# Editing a minibinder against a DUF2218 domain-containing protein

A binder for a helical surface must cover exposed nonpolar groups without stranding the polar groups beside them away from water. The site on this DUF2218 domain-containing protein from Rhizobiaceae posed that problem: its helices mixed aliphatic and aromatic side chains with charged ones, and its glycines offered only backbone to pack against.

Target sequence: MYKHIAEAFVAVAHAQRVTENICARVQDFCQSTVSVDPDRLLDFGDGRVIIRPVDEGLLVHVSAEHLVIFYGIRALLEGSLIKYLPRAEGAIEWLPADRAPFRAINRHVADDGAGKAKCP

Starting minibinder, 66 residues: MVLYDDGKMLVTIDDKANMTVEPESEGGKVFMTIDLEDVKKELSEEDFKKLRKILAKIIKFFIAHN

The predicted pose of the binder on its target:
Amino acid sequence: MYKHIAEAFVAVAHAQRVTENICARVQDFCQSTVSVDPDRLLDFGDGRVIIRPVDEGLLVHVSAEHLVIFYGIRALLEGSLIKYLPRAEGAIEWLPADRAPFRAINRHVADDGAGKAKCP
Amino acid sequence: MVLYDDGKMLVTIDDKANMTVEPESEGGKVFMTIDLEDVKKELSEEDFKKLRKILAKIIKFFIAHN
Repeated sequence: MYKHIAEAFVAVAHAQRVTENICARVQDFCQSTVSVDPDRLLDFGDGRVIIRPVDEGLLVHVSAEHLVIFYGIRALLEGSLIKYLPRAEGAIEWLPADRAPFRAINRHVADDGAGKAKCP
Repeated sequence: MVLYDDGKMLVTIDDKANMTVEPESEGGKVFMTIDLEDVKKELSEEDFKKLRKILAKIIKFFIAHN
């Protein structure tokens, strides 16, 4: 059971194509990959990534057993995405999440007016 | 501190745990910056050393891909 979970929304154009490119670039790090339309699941053994392309970009879910693996996977994704990010706005904002993919991040995106509790 | 340097790609980490990747072929333009400050606070020193090794492997991977 994965203890460390975070999600992010990454604004990119052509989200479906970007998802395919990312998965192709990072598959050498994965033990397996699976497509469960519309999602791409990347299994790292000690961790897992789920990528869901949507109209405005990518929803990304990262889970891992250990903090070291957790941050390693996040760094791998950030590196693979950097060339698709708009210019100087390259930072990916990771949010704490739960085991149900995209429940927390979809609520955060939809409820921007109430989202001040997440602001530092 | 320099983590990797092969003349085509330079990877450094500063005292604030910011990691930068600078490909030589792009005129010294920063390819990637990773802010490790918050991560460093969450990890033991031992685990942070393990993470740095993993990051070095990831960076080598992107150098080989690009």

At one end of the site, binder Ile58, Phe61 and Phe62 lay over a patch formed by target Arg25, Phe29, Leu76, Gly79 and Ser80. At the other, binder Val39, Glu42, Leu43, Asp47 and Leu51 gathered around target Leu67, Val68 and Tyr71. Binder strand residues Phe31 and Met32 reached target Ile82.

None of these binders was made or assayed; all structures and binding effects were computed. A script chose the edits, and each variant was built from and compared with the incumbent, the best design up to that point.

## V39L/L51K

V39L/L51K was predicted to bind worse. Binder Val39, in a loop, and Leu51, in the helix, had both rested against target Tyr71, and the variant could not be placed reliably. A charge beside that ring or a bulkier loop residue may have disturbed the packing.

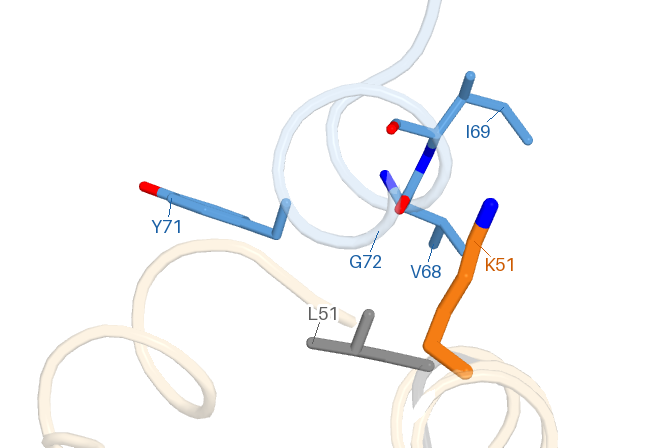
L51K overlaid on the earlier pose near target Val68 and Tyr71, with the old side chain gray, the new one orange and target residues blue. Only one of the repeated predictions is pictured each time, with dashes for its possible hydrogen bonds; only those that persist from model to model count as bonds in the text.

## F31Y/L43Q

With F31Y/L43Q, predicted binding was weaker. Binder Phe31 had touched target Ile82, while loop residue Leu43 had covered target Leu67 and Tyr71. Both edits added polarity at nonpolar contacts, a plausible cost, although the new arrangement was too uncertain to confirm it.

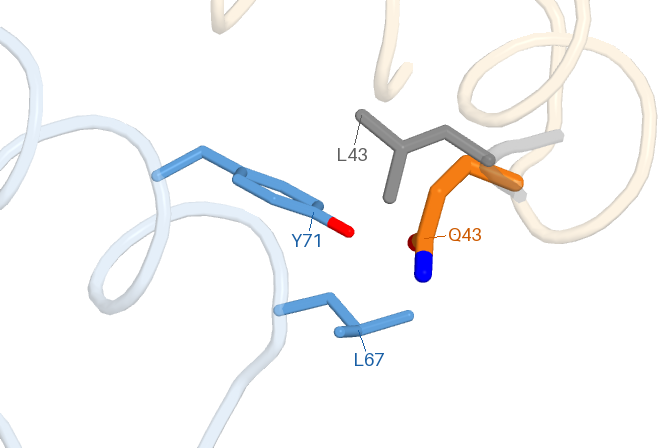
L43Q superimposed on the earlier pose beside target Leu67 and Tyr71.

## E26K/F61H/I63E

E26K/F61H/I63E was predicted to be neutral and was not kept. In the binder helix, Phe61 had leaned on target Arg25 and Phe29. Histidine, an aromatic ring with polar nitrogens, retained the Phe29 contact and hydrogen-bonded to the Arg25 backbone. Binder positions 26 and 63 made no lasting contact before or after, and binder Met32 exchanged target Ile82 for Ala75.

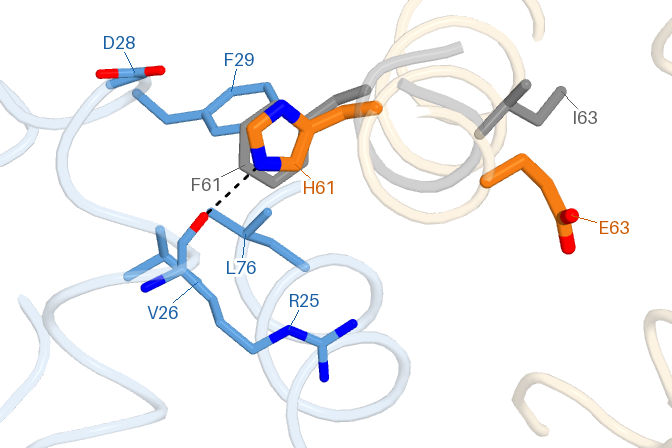
F61H and I63E with target Arg25, Asp28 and Phe29.

## I58V/F61H/H65M

The helix edits I58V/F61H/H65M left predicted binding about the same, so the starting design remained the incumbent. Binder Val58, though smaller than isoleucine, still reached target Phe29 and Leu76. Binder His61 again bonded to the backbone of target Arg25, and Met65 settled against that arginine, which the old histidine had only grazed. The added contacts brought no net gain.

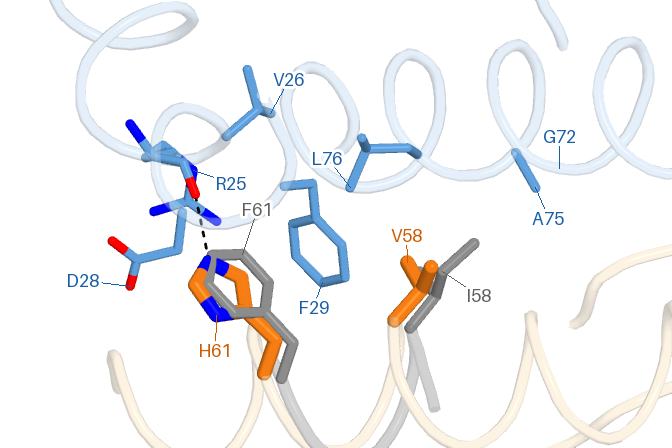
I58V and F61H with target Arg25, Phe29 and Leu76.

## V39L/F61I

V39L/F61I was computed to be unfavorable, and no dependable complex emerged. It enlarged the binder residue facing target Tyr71 and removed the ring facing target Arg25 and Phe29. Branched isoleucine may have replaced a flat ring poorly, but V39L could equally have been responsible.

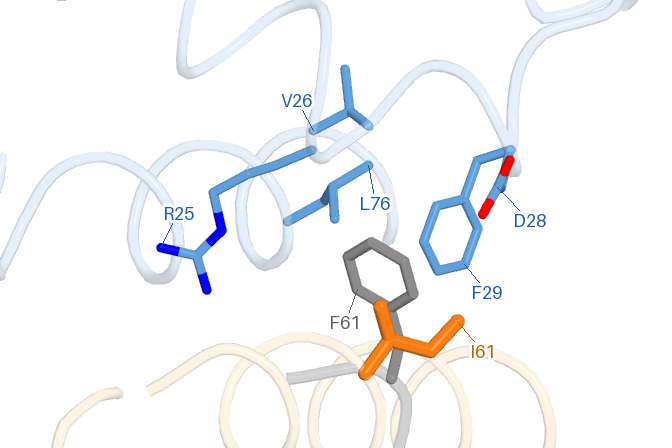
F61I with target Arg25, Asp28 and Phe29.

## V39S/L51E/F62Y

By the model, V39S/L51E/F62Y was less likely to bind, and its position on the target was unresolved. Binder Val39 and Leu51, nonpolar partners of target Tyr71, became polar and charged, respectively. Binder Phe62, facing target Leu76 and Gly79, gained a hydroxyl. Loss of nonpolar cover around Tyr71 was one possible cause.

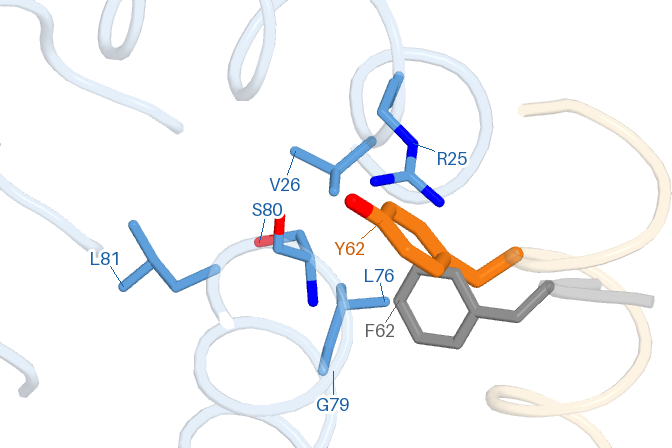
F62Y laid onto the earlier pose near target Arg25, Leu76, Gly79 and Ser80.

## D47E/L51Q

Predicted binding weakened with D47E/L51Q. In the binder helix, Asp47 had met target Val68 and Leu51 had met target Tyr71; the replacements could not be located with confidence. Exchanging leucine for an amide was the larger chemical change, although the longer acid might also have fitted poorly.

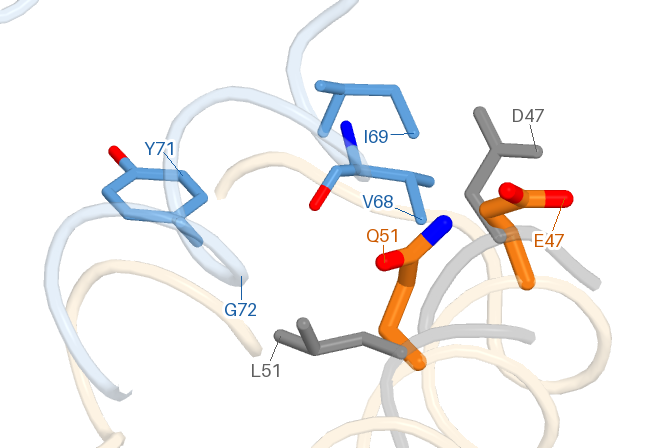
D47E and L51Q overlaid on the earlier pose near target Val68 and Tyr71.

## L55P/N66A

L55P/N66A was predicted to be deleterious and gave no trustworthy binding geometry. Binder Leu55 had only brushed target Ala75, as the terminal Asn66 had target Arg25, so little direct contact was at stake. Proline lacks the amide hydrogen that a helix needs, and it probably distorted this one.

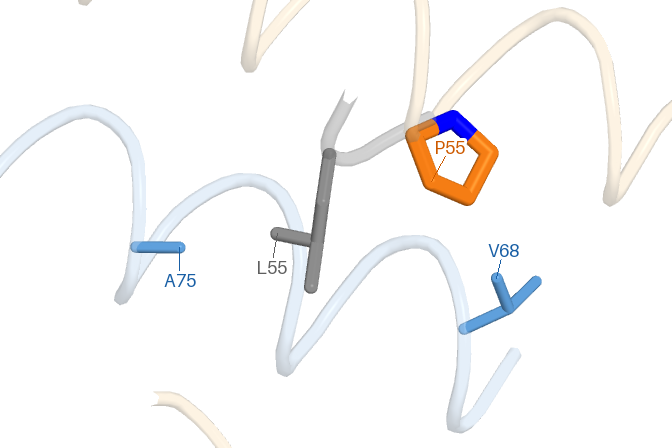
L55P with target Val68 and Ala75.

## K50S/L51A/F62W

The K50S/L51A/F62W variant was predicted to bind worse, and its placement was uncertain. Binder Lys50 had scarcely reached target Val68. Alanine at binder position 51 may have been too short for target Tyr71, or tryptophan at 62 too large for the surface around target Gly79.

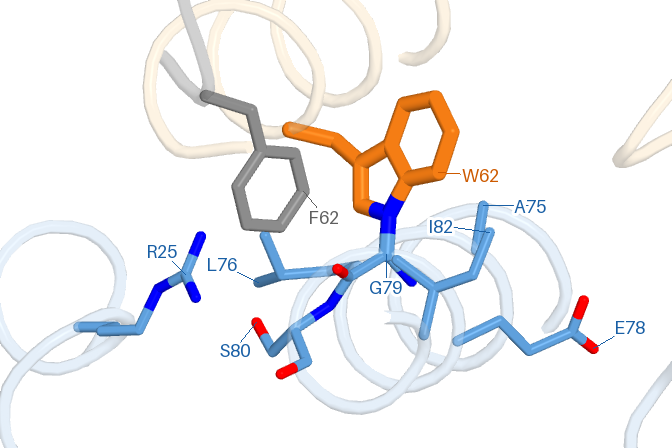
F62W with target Arg25, Leu76, Gly79 and Ser80.

## R52A/F61H/F62Y

R52A/F61H/F62Y was predicted to bind far better and became the incumbent. Binder His61 hydrogen-bonded to the backbone of target Arg25 and lay against Asp28 and Phe29. Binder Tyr62 preserved the phenylalanine's packing and added hydrogen bonds to the backbone of target Leu76 and Ser80. Binder helix position 52 had no persistent contact as either residue.

Elsewhere, binder Leu36 gained target Tyr71, binder Val39 gained target Leu67, and binder Met32 moved from target Ile82 to Ala75. Binder Glu42 lost its hydrogen bond to target Tyr71.

No single edit could be credited, since F61H and F62Y had each appeared in variants that brought no gain. Alanine may have helped indirectly, by changing how the binder helix packed.

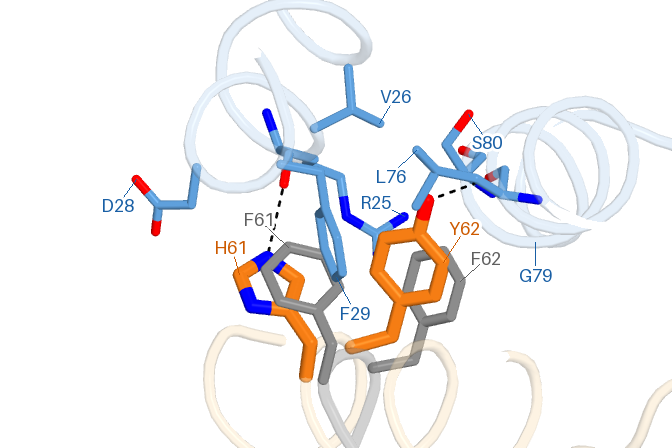
F61H and F62Y with target Arg25, Asp28, Phe29, Leu76 and Ser80.

## K41D/Y62F

With K41D/Y62F, predicted binding was stronger, and both edits were carried forward. Restored binder Phe62 gave up the backbone hydrogen bonds but still covered target Arg25, Leu76, Gly79 and Ser80. Binder loop position 41 held no steady contact either way. The contacts did not explain the gain, but the hydroxyl was evidently dispensable, perhaps because its bonds only repaid the cost of leaving water.

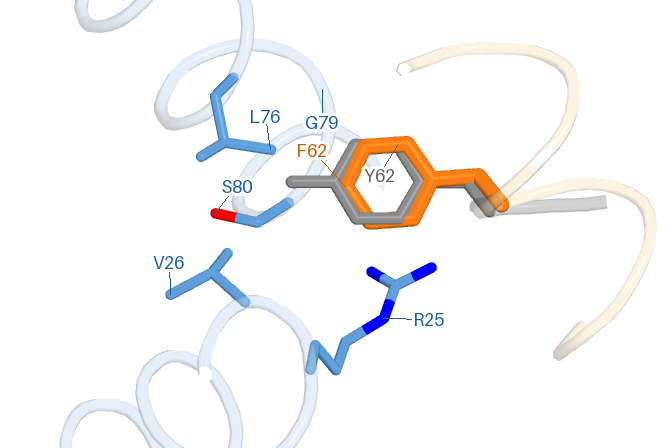
Y62F with target Arg25, Leu76, Gly79 and Ser80.

## L36A/I54A/H61F

L36A/I54A/H61F was computed to be strongly unfavorable, with no reliable bound arrangement. The alanines shortened binder Leu36, a loop contact for target Tyr71, and binder Ile54, which had skimmed target Val68, Ile69 and Gly72 from the helix. Phenylalanine's ring could not reproduce histidine's hydrogen bond to target Arg25. Any of these losses could have mattered.

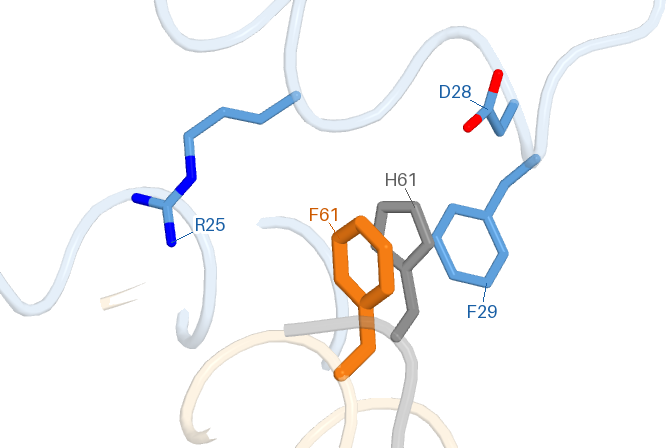
H61F with target Arg25, Asp28 and Phe29.

## L36F/F62M

L36F/F62M was far less likely to bind, by the model, which left the complex poorly defined. A ring at binder position 36 may have crowded target Tyr71. Alternatively, flexible methionine at 62 may have covered target Leu76 and Gly79 less well than a rigid aromatic face.

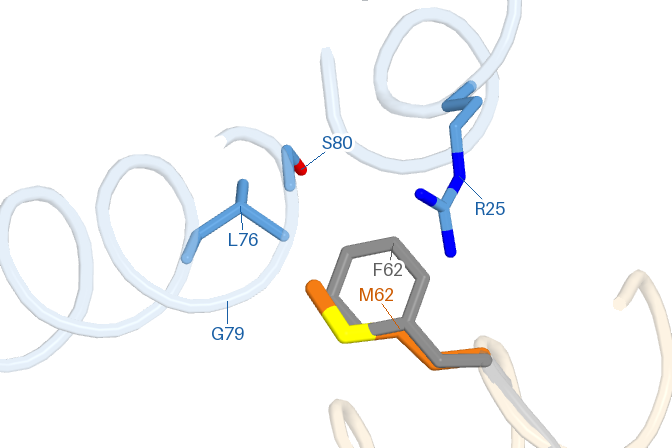
F62M with target Arg25, Leu76, Gly79 and Ser80.

## L43I/F62V

Predicted binding was much weaker with L43I/F62V. Binder Ile43 kept leucine's contact with target Leu67, whereas binder Val62 reached only target Gly79, losing Arg25, Leu76 and Ser80. Binder Ile58 shifted from target Ala75 to Gly72, and binder Met32 picked up target Glu78. Loss of the ring was the likelier cause, although that edit was not isolated.

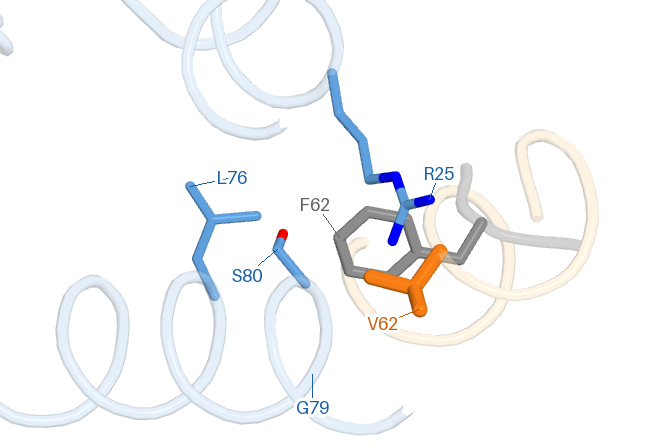
F62V with target Arg25, Leu76, Gly79 and Ser80.

## M32T/V39D

M32T/V39D was predicted to be deleterious. On the binder strand, the shorter Thr32 lost methionine's contact with target Ala75. Binder Asp39 stayed against target Leu67 and Tyr71 and added a hydrogen bond to the tyrosine. That bond apparently could not offset the lost packing, partial burial of a charge, or both.

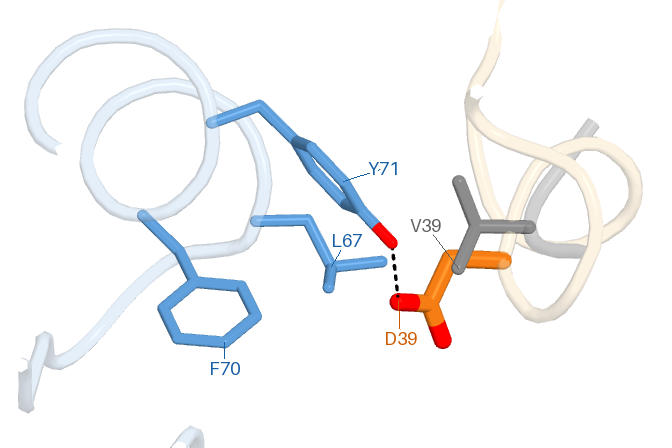
V39D with target Leu67, Phe70 and Tyr71.

## D47W/I58V

D47W/I58V was predicted to bind far worse and could not be positioned convincingly. Binder Asp47 had adjoined target Val68, and binder Ile58 had spanned target Phe29, Ala75 and Leu76. Because I58V had been tolerated earlier, albeit in another background, the bulky tryptophan was the stronger suspect.

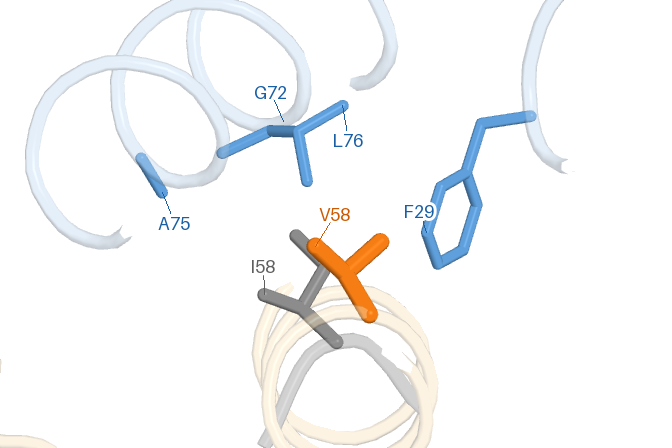
I58V with target Phe29, Ala75 and Leu76.

## E26K/D35N

E26K/D35N was computed to be favorable and became the incumbent. Binder loop position 26 still made no sustained contact, and strand residue Asn35, like the aspartate, merely grazed target Tyr71. The contacts therefore offered no explanation. Both edits made the binder's net charge more positive, which may have helped, although E26K had earlier been part of a neutral variant.

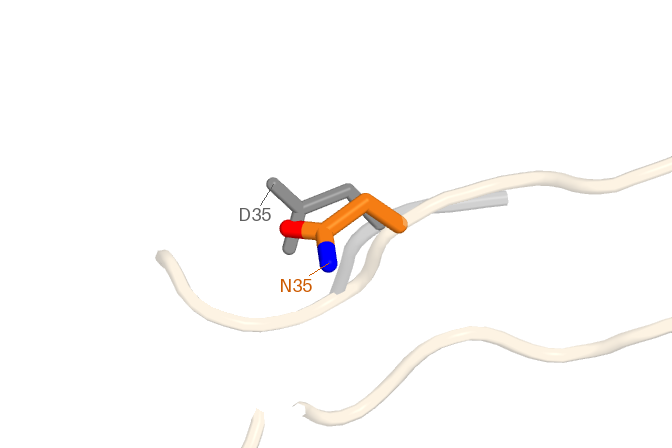
D35N, with no target residue near enough to be drawn.

## What the target asked of a binder

This last incumbent was the best design overall. It carried E26K/D35N/K41D/R52A/F61H and was predicted to bind far better than the start, with a confidently modelled interface.

Final sequence: MVLYDDGKMLVTIDDKANMTVEPESKGGKVFMTINLEDVKDELSEEDFKKLAKILAKIIKHFIAHN

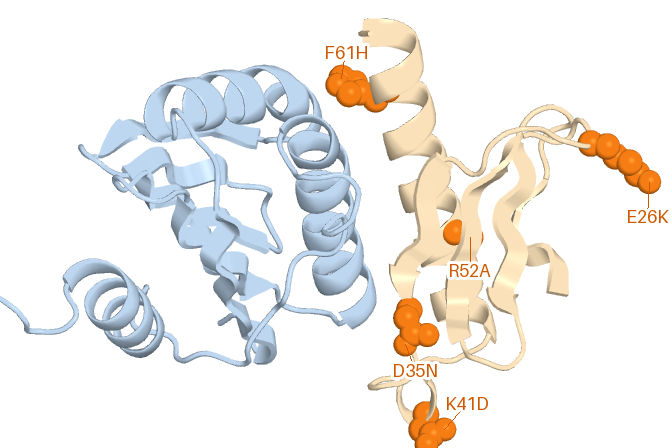
The final complex, with the target pale blue, the binder pale orange and side chains that differ from the start as orange spheres.

The predictions favored a binder that covered both ends of the site. At one end, they favored a six-membered aromatic ring at binder position 62, across target Arg25, Leu76, Gly79 and Ser80, and phenylalanine sufficed. Beside it, binder Ile58 supplied aliphatic packing, and His61 combined contact with target Phe29 and a hydrogen bond to the target backbone. At the other end, they favored aliphatic binder residues Leu36, Val39, Leu43 and Leu51 around target Leu67 and Tyr71, with compact binder Asp47 against target Val68. Binder Met32 reached target Ala75 in between.

The predictions disfavored variants that made the aliphatic cluster polar, removed or expanded the ring system at 62, added bulk at 47, or put proline in the helix. Because edits always came in groups, these preferences remained inferences. An extra hydrogen bond did not guarantee stronger predicted binding, and every improved variant also included an edit with no steady target contact.